A nanobody against CutA: substitutions at the interface, step by step

Target, CutA: MSSADDIQIVFCTVPDPDSGQRIASHLVEYRLAACVNLIPEIKSVYRWKGEICTDSESLLMIKSRVADYKDLESTLCRLHPYELPEIIAVPLTNGLSAYLDWVRSIKNEAP
Starting nanobody: DVQLVESGGGLVNPGGSLRLSCAASGRTISNDAVGWFRQAPGKEREFVVAIVNDVIKPDAVSLEGRFTISRDNAKNTVYLQINSLRPEDTAVYYCASRERDIRRPVNYADNYDYWGQGTLVTVSS

Here is the predicted structure of the unmutated complex.
């Protein structure tokens, strides 16, 4: 097993940067994520009601511990303006060890 | 002929509470996305909170726990409870509804088909 497989990147699409900022700030504040990157102005291409659609959205790239996924997902669903938000996770295979240790440390601090 | 009628607004002291109602006629809103928006003088209309399929979708202001939305399907009515009122909550509050659509965010006013006339909430400073 990779030494990084206890850490994940969770991708979550949001409709606008303000929603993204609100969600990102909450995840960091409540120690559900070590860091969230907000990538603005992405294009989402998909089929919906028989048509190919293109929307401008923003993307959250969330670095967190795999152990926190269920709480992270539940929180994202509550805060998200979509009824069915895109929330998908991938485990890390490698990373800079000091950075990964920092991600792991978010739950080691006193409340 | 669909109507949404808000009520319950008024003048209130800081720290007070109000319960706003949004009564619908001409359409059953039990399966709709129903949102509350507000517009302060000189400002753009802004999203406050929505309920869709009994899931509450808050904005940052409603995350503070001062805003609670609920639905009474028997009365075809949605409520907004506003607690711990502050002067910055002064605004006209609007109820809006639309058919459910999993790809349209509930926080965009342009995604709503039916709107009430608004009810004024004034919090003394």
């Amino acid at each position: 097993m990779s030494s990084a497989d206890d850490i994940q990147i969770v991708f979550c699409t949001v409709p606008d940067p303000d929603s993204g900022q609100r969600i990102a700030s909450h995840l960091v504040e409540y120690r559900l994520a070590a860091c969230v990157n907000l990538i603005p102005e992405i294009k989402s291409v998909y089929r919906w009601k028989g048509e190919i659609c293109t929307d401008s959205e923003s993307l959250l790239m969330i670095k967190s511990r795999v152990a926190d996924y269920k709480d992270l997902e539940s929180t994202l669903c509550r805060l998200h303006p979509y009824e069915l938000p895109e929330i998908i996770a991938v485990p890390l295979t490698n990373g800079l060890s000091a950075y990964l240790d920092w991600v792991r440390s978010i739950k080691n601090e006193a409340p | 002929d669909v109507q949404l009628v808000e009520s319950g607004g008024g003048l209130v002291n800081p720290g007070g509470s109000l319960r706003l109602s949004c009564a619908a006629s001409g359409r059953t809103i039990s399966n709709d996305a129903v949102g509350w928006f507000r517009q302060a003088p000189g400002k753009e209309r802004e999203f406050v909170v929505a309920i869709v399929n009994d899931v509450i979708k808050p904005d940052a202001v409603s995350l503070e726990g001062r805003f609670t939305i609920s639905r009474d399907n028997a009365k075809n009515t949605v409520y907004l409870q506003i607690n711990s009122l502050r002067p910055e909550d002064t605004a006209v509050y609007y109820c809006a509804s639309r058919e459910r659509d999993i790809r349209r965010p509930v926080n965009y006013a342009d995604n709503y088909d039916y709107w009430g006339q608004g009810t004024l909430v004034t919090v003394s400073s």

The target is the divalent-cation tolerance protein CutA from a Gammaproteobacteria bacterium; the sequence may be one domain of it. The binder is a nanobody of 125 residues, and both chains are numbered sequentially as shown. No laboratory measurements went into this account: the structures and the binding effects alike are computational predictions.

The site on CutA combines a helical patch (S19, R22, H26, Y30, T75, C77, R78, L79), strand residues (Y46, W48, D55, E57) and two loops (P15 and D16; H80 to P85). It offers acidic side chains, basic side chains and exposed hydrophobic surface close together.

In the starting model, CDR2 and a framework neighbour faced the helices. The binder's K57 hydrogen-bonded to the backbone of C77, H80 and Y82, P58 made a backbone hydrogen bond to R22 and packed on L79, D59 formed a salt bridge with R22, and L63 packed on R22 and L79. CDR3 covered the rest. R100 paired with E83, and R103 with D55 and E57 while packing on Y46 and W48. I102 sat against W48, E83 and L84, P105 against P15 and Y82, and V106 against P81, with a backbone hydrogen bond there. N107 hydrogen-bonded to S19, and Y108 to D16 and the backbone of P15.

In each step, substitutions were made in the parent, meaning the best design so far, and were carried forward only if the result was predicted to be better.

1. The first step combined V52I in CDR2 with I102V and R104F in CDR3. Introducing them left the binder's predicted affinity for the target about unchanged, so the starting design stayed the parent. I52 packed on E83, which V52 had only grazed. V102 kept W48 and L84, lost E83 and gained a backbone hydrogen bond with L84. R104 had made only slight contact with Y82, and F104 did little more. The likely reason is that the swaps at 52 and 102 kept the side chains hydrophobic, while position 104 had little to lose.

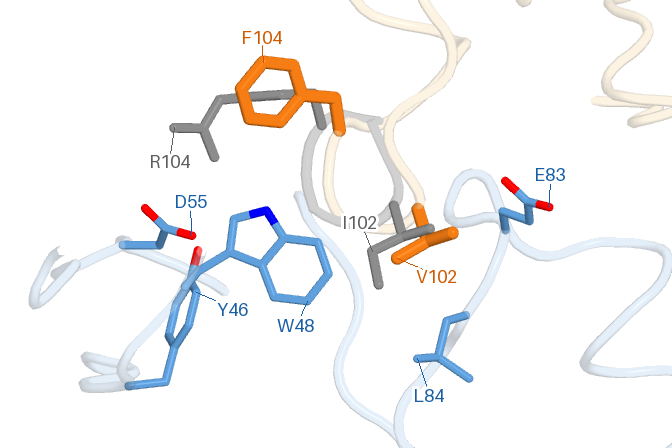
Close-up of I102V and R104F, with the old side chains in gray, the new ones in orange and the target's Y46, W48, D55, E83 and L84 in blue. Throughout, dashed lines are the polar contacts of just the one model drawn; the text follows the consensus of the predictions, so the two can differ.

2. The next step changed three CDR3 residues: I102Q, N107S and Y108D. For the binder in complex with CutA, this was predicted to be an affinity-reducing change, and the parent was kept. In the parent, I102 packed on W48, E83 and L84, N107 hydrogen-bonded to S19, and Y108 hydrogen-bonded to D16. The model of the variant was too uncertain for new contacts to be read. Polar Q102 probably suited the hydrophobic W48 and L84 poorly, and D108 would have brought negative charge towards D16, but the three effects cannot be separated.

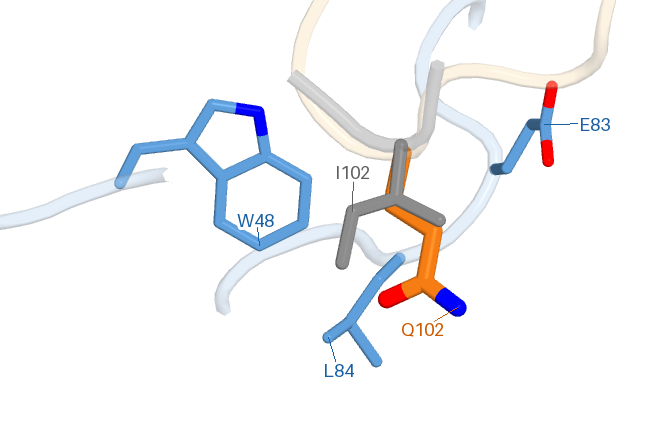
Close-up of I102Q, with the target's W48, E83 and L84.

3. D59S in CDR2 was paired with P105T in CDR3. Once they were introduced, the modelled interaction between binder and target weakened greatly, and the parent stayed. D59 had held a salt bridge with R22, and P105 had packed on P15 and Y82. Serine carries no charge to offer R22, which probably contributed. The variant's binding mode was not predicted reliably, and the share of each substitution is unknown.

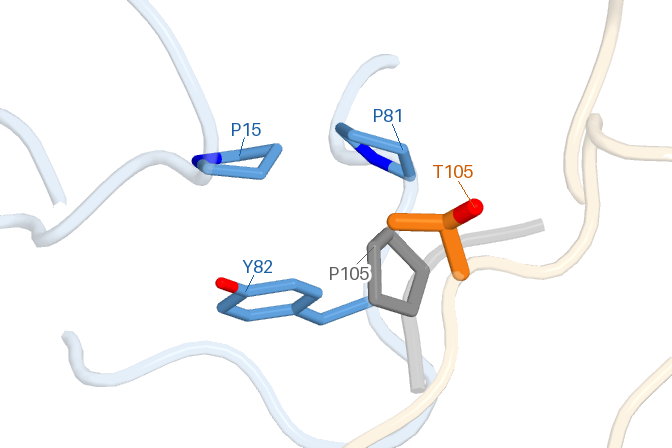
Close-up of P105T, with the target's P15, P81 and Y82.

4. K57S in CDR2 was combined with I102L and R103L in CDR3. The predicted binding call against the target was a loss, and the parent was retained. K57 had reached the backbone of C77, H80 and Y82, and R103 had paired with D55 and E57 while packing on Y46 and W48. Two positive charges were removed beside an acidic stretch of CutA, a plausible cause. The variant's interface could not be modelled with confidence, so no single substitution can be blamed.

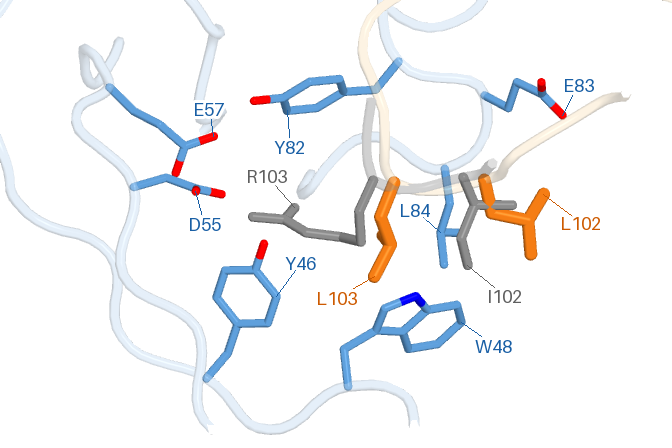
Close-up of R103L and I102L, with the target's Y46, W48, D55, E57, Y82, E83 and L84.

5. T28S in CDR1 was tried with I102V in CDR3. Under this pair, the predicted affinity of the binder hardly moved, and the parent was unchanged. Residue 28 had no steady contact with the target before or after. V102 kept the packing of I102 on W48, E83 and L84, although the framework residue L63 lost its contact with L79. Valine is smaller than isoleucine but just as nonpolar, which probably explains why it was tolerated.

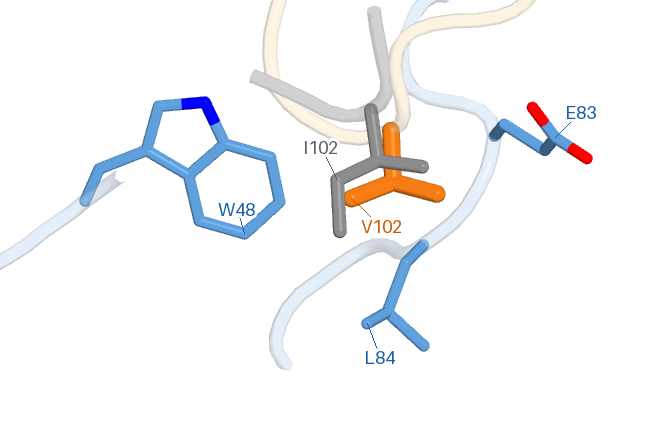
Close-up of I102V, with the target's W48, E83 and L84.

6. P58F was made alone, in CDR2. Introducing it increased the binder's predicted affinity for the target, and the variant became the new parent. P58 had made a backbone hydrogen bond to R22 and packed on L79. F58 instead shared a backbone-to-backbone hydrogen bond with R78, while L63 lost its packing on R22. The contacts do not clearly explain the gain, since the aromatic ring itself showed no listed packing on the target.

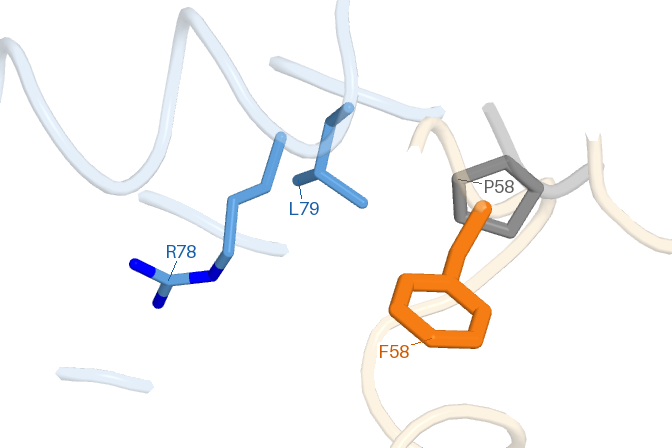
Close-up of P58F, with the target's R78 and L79.

7. N53G, also in CDR2, was tested on the F58 parent. It was predicted to be an affinity-neutral change, and it was not carried forward. N53 had only skimmed E83, and G53 had no steady contact at all. With so little interaction to remove, a flat result is unsurprising.

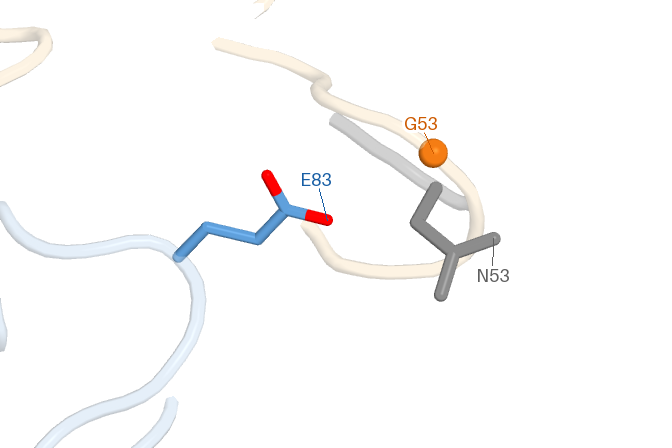
Close-up of N53G, with the target's E83.

8. R100L replaced a charged CDR3 residue with a hydrophobic one. Once it was introduced, the modelled interaction between binder and target weakened sharply, and the parent stayed. R100 had formed a salt bridge with E83; L100 merely packed against it. D101 and I102 gained backbone hydrogen bonds to E83, but R103 lost its packing on W48. The likeliest reason is that leucine cannot neutralize the glutamate's charge, and the new hydrogen bonds did not make up for that.

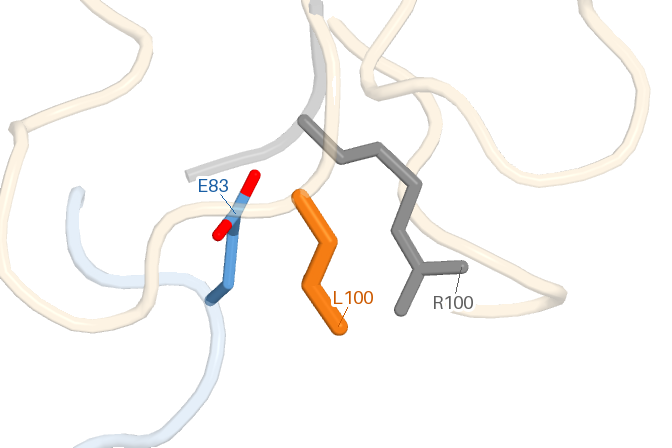
Close-up of R100L, with the target's E83.

9. F58Y in CDR2 was combined with R100L and Y108R in CDR3. The predicted binding call was a large loss, so the parent was kept. Y58 preserved the backbone hydrogen bond with R78 and added packing on it. L100 again packed on E83 without a salt bridge, R103 again lost W48, and R108 gave up the hydrogen bond Y108 had made to D16. R100L had already been costly alone and may account for much of this, leaving F58Y and Y108R unjudged.

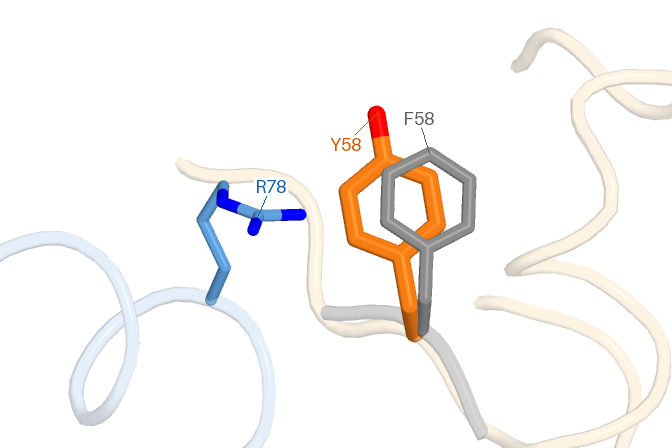
Close-up of F58Y, with the target's R78.

10. P105L enlarged a hydrophobic residue in CDR3. Under it, the binder's predicted affinity moved downward, and the parent stood. L105 kept the contacts of P105 with P15 and Y82 and added P81. Elsewhere, K57 lost its hydrogen bond to the backbone of H80, and R103 lost both a hydrogen bond to Y46 and its packing on W48. R98 gained a salt bridge with E83. The bulkier leucine may have cost more in its neighbours' contacts than it earned.

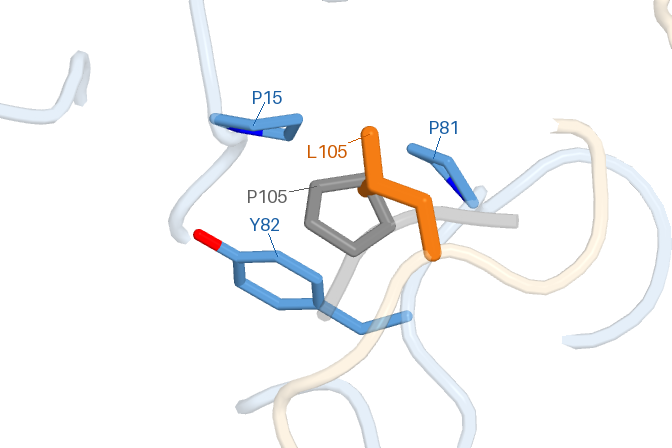
Close-up of P105L, with the target's P15, P81 and Y82.

11. V52I and N53G in CDR2 were joined by A109P in CDR3. Introducing the three together increased the binder's predicted affinity for the target, and they became part of the parent. I52 packed on E83 as V52 had, G53 lost a marginal contact, and residue 109 touched nothing steadily before or after. L63 gained packing on R78. N53G had been neutral alone on this same parent, so the gain came from another member or from the combination; the contacts do not say which.

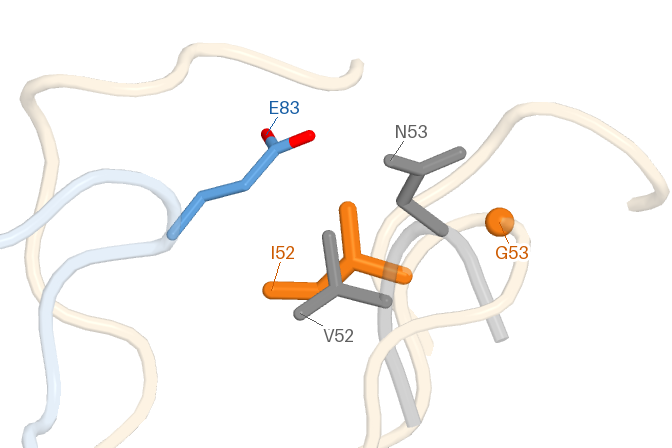
Close-up of V52I and N53G, with the target's E83.

12. I56R in CDR2 was paired with Y108T in CDR3. This was predicted to be a roughly affinity-neutral change, and the parent remained. Residue 56 stayed at the margin of C77 and R78 as either isoleucine or arginine. T108 lost the hydrogen bond and packing that Y108 had made with D16. Those contacts therefore seem to matter little, unless I56R quietly compensated.

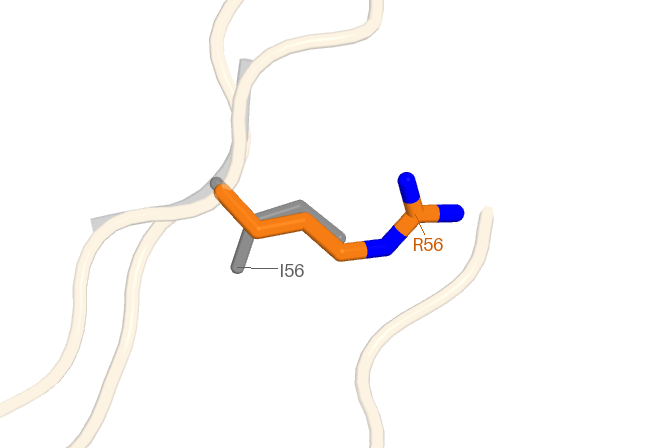
Close-up of I56R, where no target residue is close enough to be drawn.

13. R104K and P105I altered adjacent CDR3 residues. Once both were introduced, the modelled interaction with the target weakened severely, and the parent was kept. R104 had made only slight contact with P81 and Y82, whereas P105 had packed on P15, P81 and Y82. No dependable interface was predicted for the variant. Isoleucine is hydrophobic like proline but bulkier and differently shaped, so P105I is the likelier culprit, though the pair was not separated.

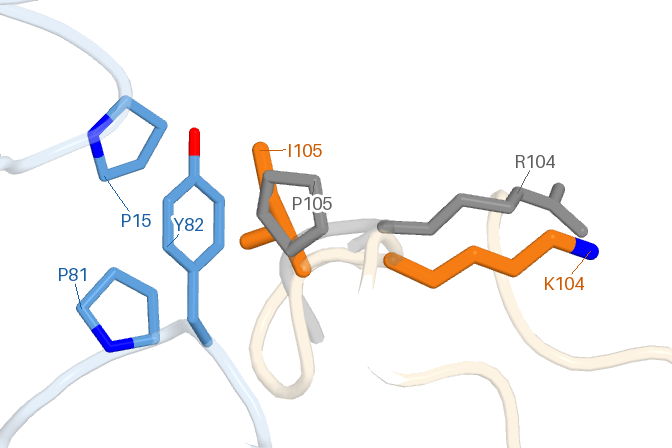
Close-up of P105I and R104K, with the target's P15, P81 and Y82.

14. K57A in CDR2 was combined with R103P in CDR3. The predicted binding call was a large loss, and the parent was unchanged. K57 had hydrogen-bonded to the backbone of C77, H80 and Y82, and R103 had formed salt bridges with D55 and E57 besides contacting Y46 and Y82. Neither replacement can supply a positive charge, which probably explains much of the drop. The new interface was too poorly defined to divide the blame.

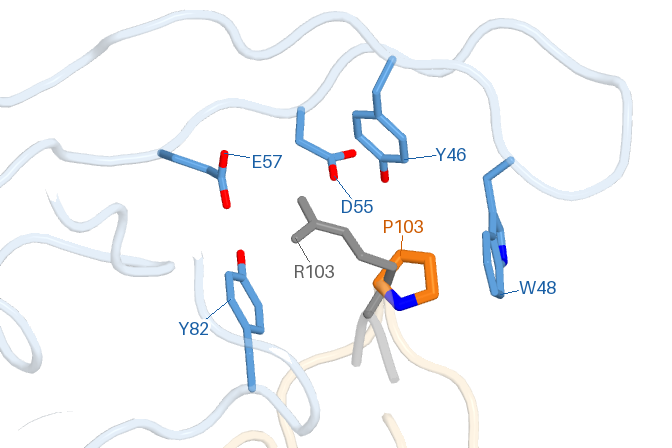
Close-up of R103P, with the target's Y46, W48, D55, E57 and Y82.

15. V55K in CDR2 was introduced with R98G in CDR3. Under this pair, the predicted affinity of the binder moved upward, and both were carried forward. V55 had no steady contact; K55 came just within reach of E83. Residue 98 had no steady contact as arginine or glycine, and K57 lost its packing on H80. A lysine near a glutamate is a favourable charge pairing and may have helped, but the contact was slight and R98G was not isolated.

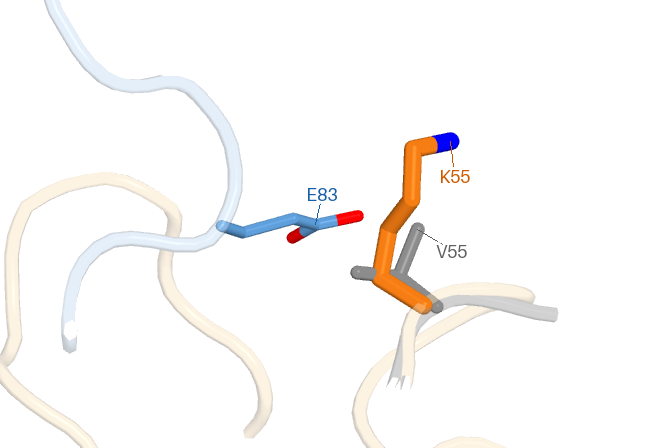
Close-up of V55K, with the target's E83.

16. N107E placed a negative charge in CDR3. Introducing it decreased the binder's predicted affinity for the target, and the parent stayed. N107 had packed on P81. E107 kept that packing and gained a salt bridge with R22, but it also lay close to D16, and P105 lost its contact with P81. Repulsion between the two acidic side chains probably offset the new salt bridge.

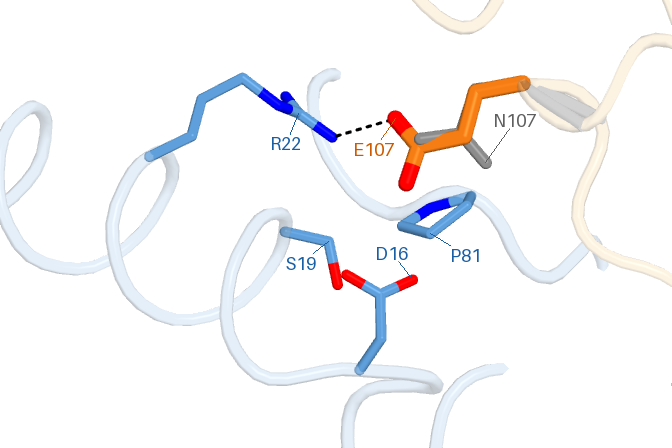
Close-up of N107E, with the target's D16, S19, R22 and P81.

17. D59Q in CDR2 was tried with N107R in CDR3. The pair was predicted to be a strongly affinity-reducing change, and the parent was kept. D59 had met R22 through both a salt bridge and a backbone hydrogen bond, and N107 had packed on P81. Glutamine is polar but uncharged, and an arginine at 107 would have put positive charge in the neighbourhood of R22; either could have hurt. The variant's pose was too doubtful to show which.

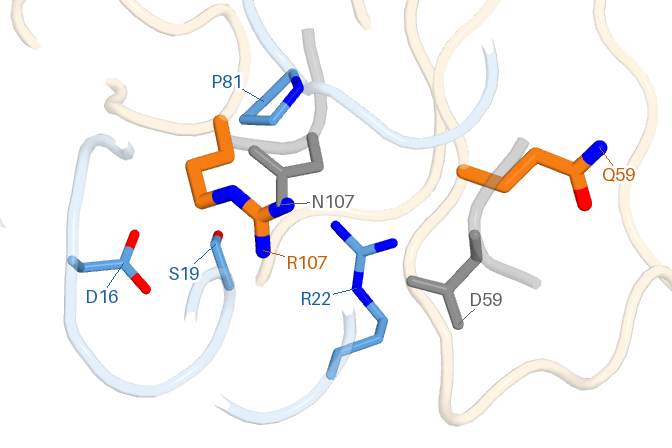
Close-up of N107R and D59Q, with the target's D16, S19, R22 and P81.

18. I102L was made alone in CDR3. Once it was introduced, the modelled interaction persisted essentially unaltered, and the parent did not change. L102 packed on W48, E83 and L84 just as I102 had, and R100 added packing on E83. The two side chains are similar in size and equally nonpolar, which fits the result.

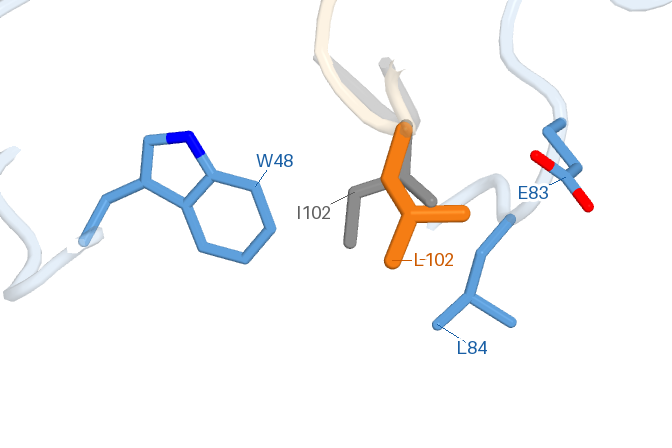
Close-up of I102L, with the target's W48, E83 and L84.

19. R100Y returned to the CDR3 residue facing E83. The predicted binding call was a loss, and the parent was retained. R100 had formed a salt bridge with E83; Y100 replaced it with a hydrogen bond and packing on the same residue. The neutral tyrosine probably could not make up for the lost charge pairing.

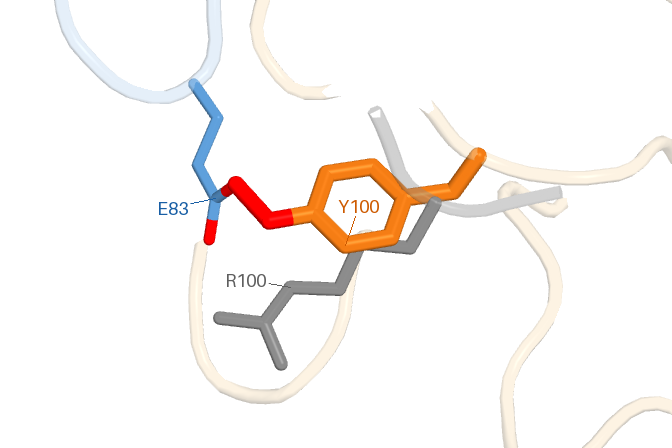
Close-up of R100Y, with the target's E83.

The best design overall was therefore the parent set at step 15, carrying V52I, N53G, V55K, P58F, R98G and A109P. It was predicted to bind far better than the starting nanobody, with a confidently modelled interface.

Best design: DVQLVESGGGLVNPGGSLRLSCAASGRTISNDAVGWFRQAPGKEREFVVAIIGDKIKFDAVSLEGRFTISRDNAKNTVYLQINSLRPEDTAVYYCASGERDIRRPVNYPDNYDYWGQGTLVTVSS

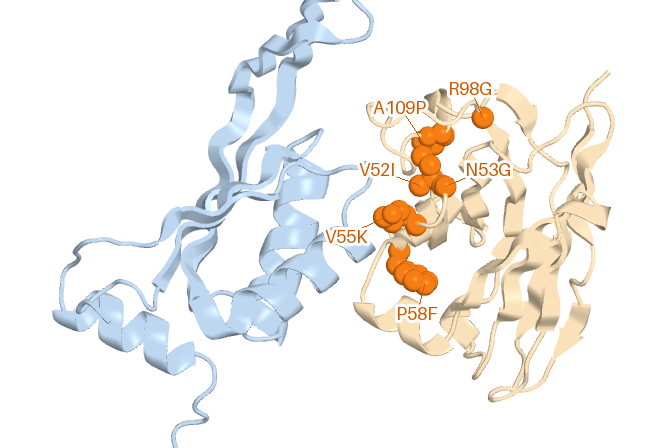
The whole final complex, with the target in pale blue, the binder in pale orange and the side chains that differ from the start as orange spheres.

What this target wants from a binder, as far as the predictions go, is positive charge against its acidic residues. They favor arginine at 100, facing E83: leucine and tyrosine each lost ground there alone. They also favor keeping K57, which reaches the backbone of C77, H80 and Y82, and R103, which pairs with D55 and E57. Those two were only ever replaced together, so their separate weights are unknown. On the helical side, an acidic residue at 59 suits R22; serine and glutamine both appeared in large losses, though always with another substitution.

Between these charges, position 102 calls for a nonpolar side chain against W48 and L84. Isoleucine, valine and leucine looked interchangeable, while glutamine appeared only in a losing combination. Position 105 favors proline beside P15, P81 and Y82: leucine was worse alone, and threonine and isoleucine fell within large combined losses. At 107, near both D16 and R22, neutral asparagine is the safer choice; glutamate was worse alone, and arginine was part of a large loss. Y108 may be more replaceable, since threonine was tolerated alongside I56R.

Improvement came from CDR2 and from residues with little or no direct contact. Phenylalanine at 58 was the one gain isolated to a single substitution, though its contacts do not explain it. The other gains belong to groups, V52I with N53G and A109P, and V55K with R98G, and are best reused as groups until their members are tested apart. The predictions advise against stripping charge from 100, adding bulk at 105 or placing an acid near D16.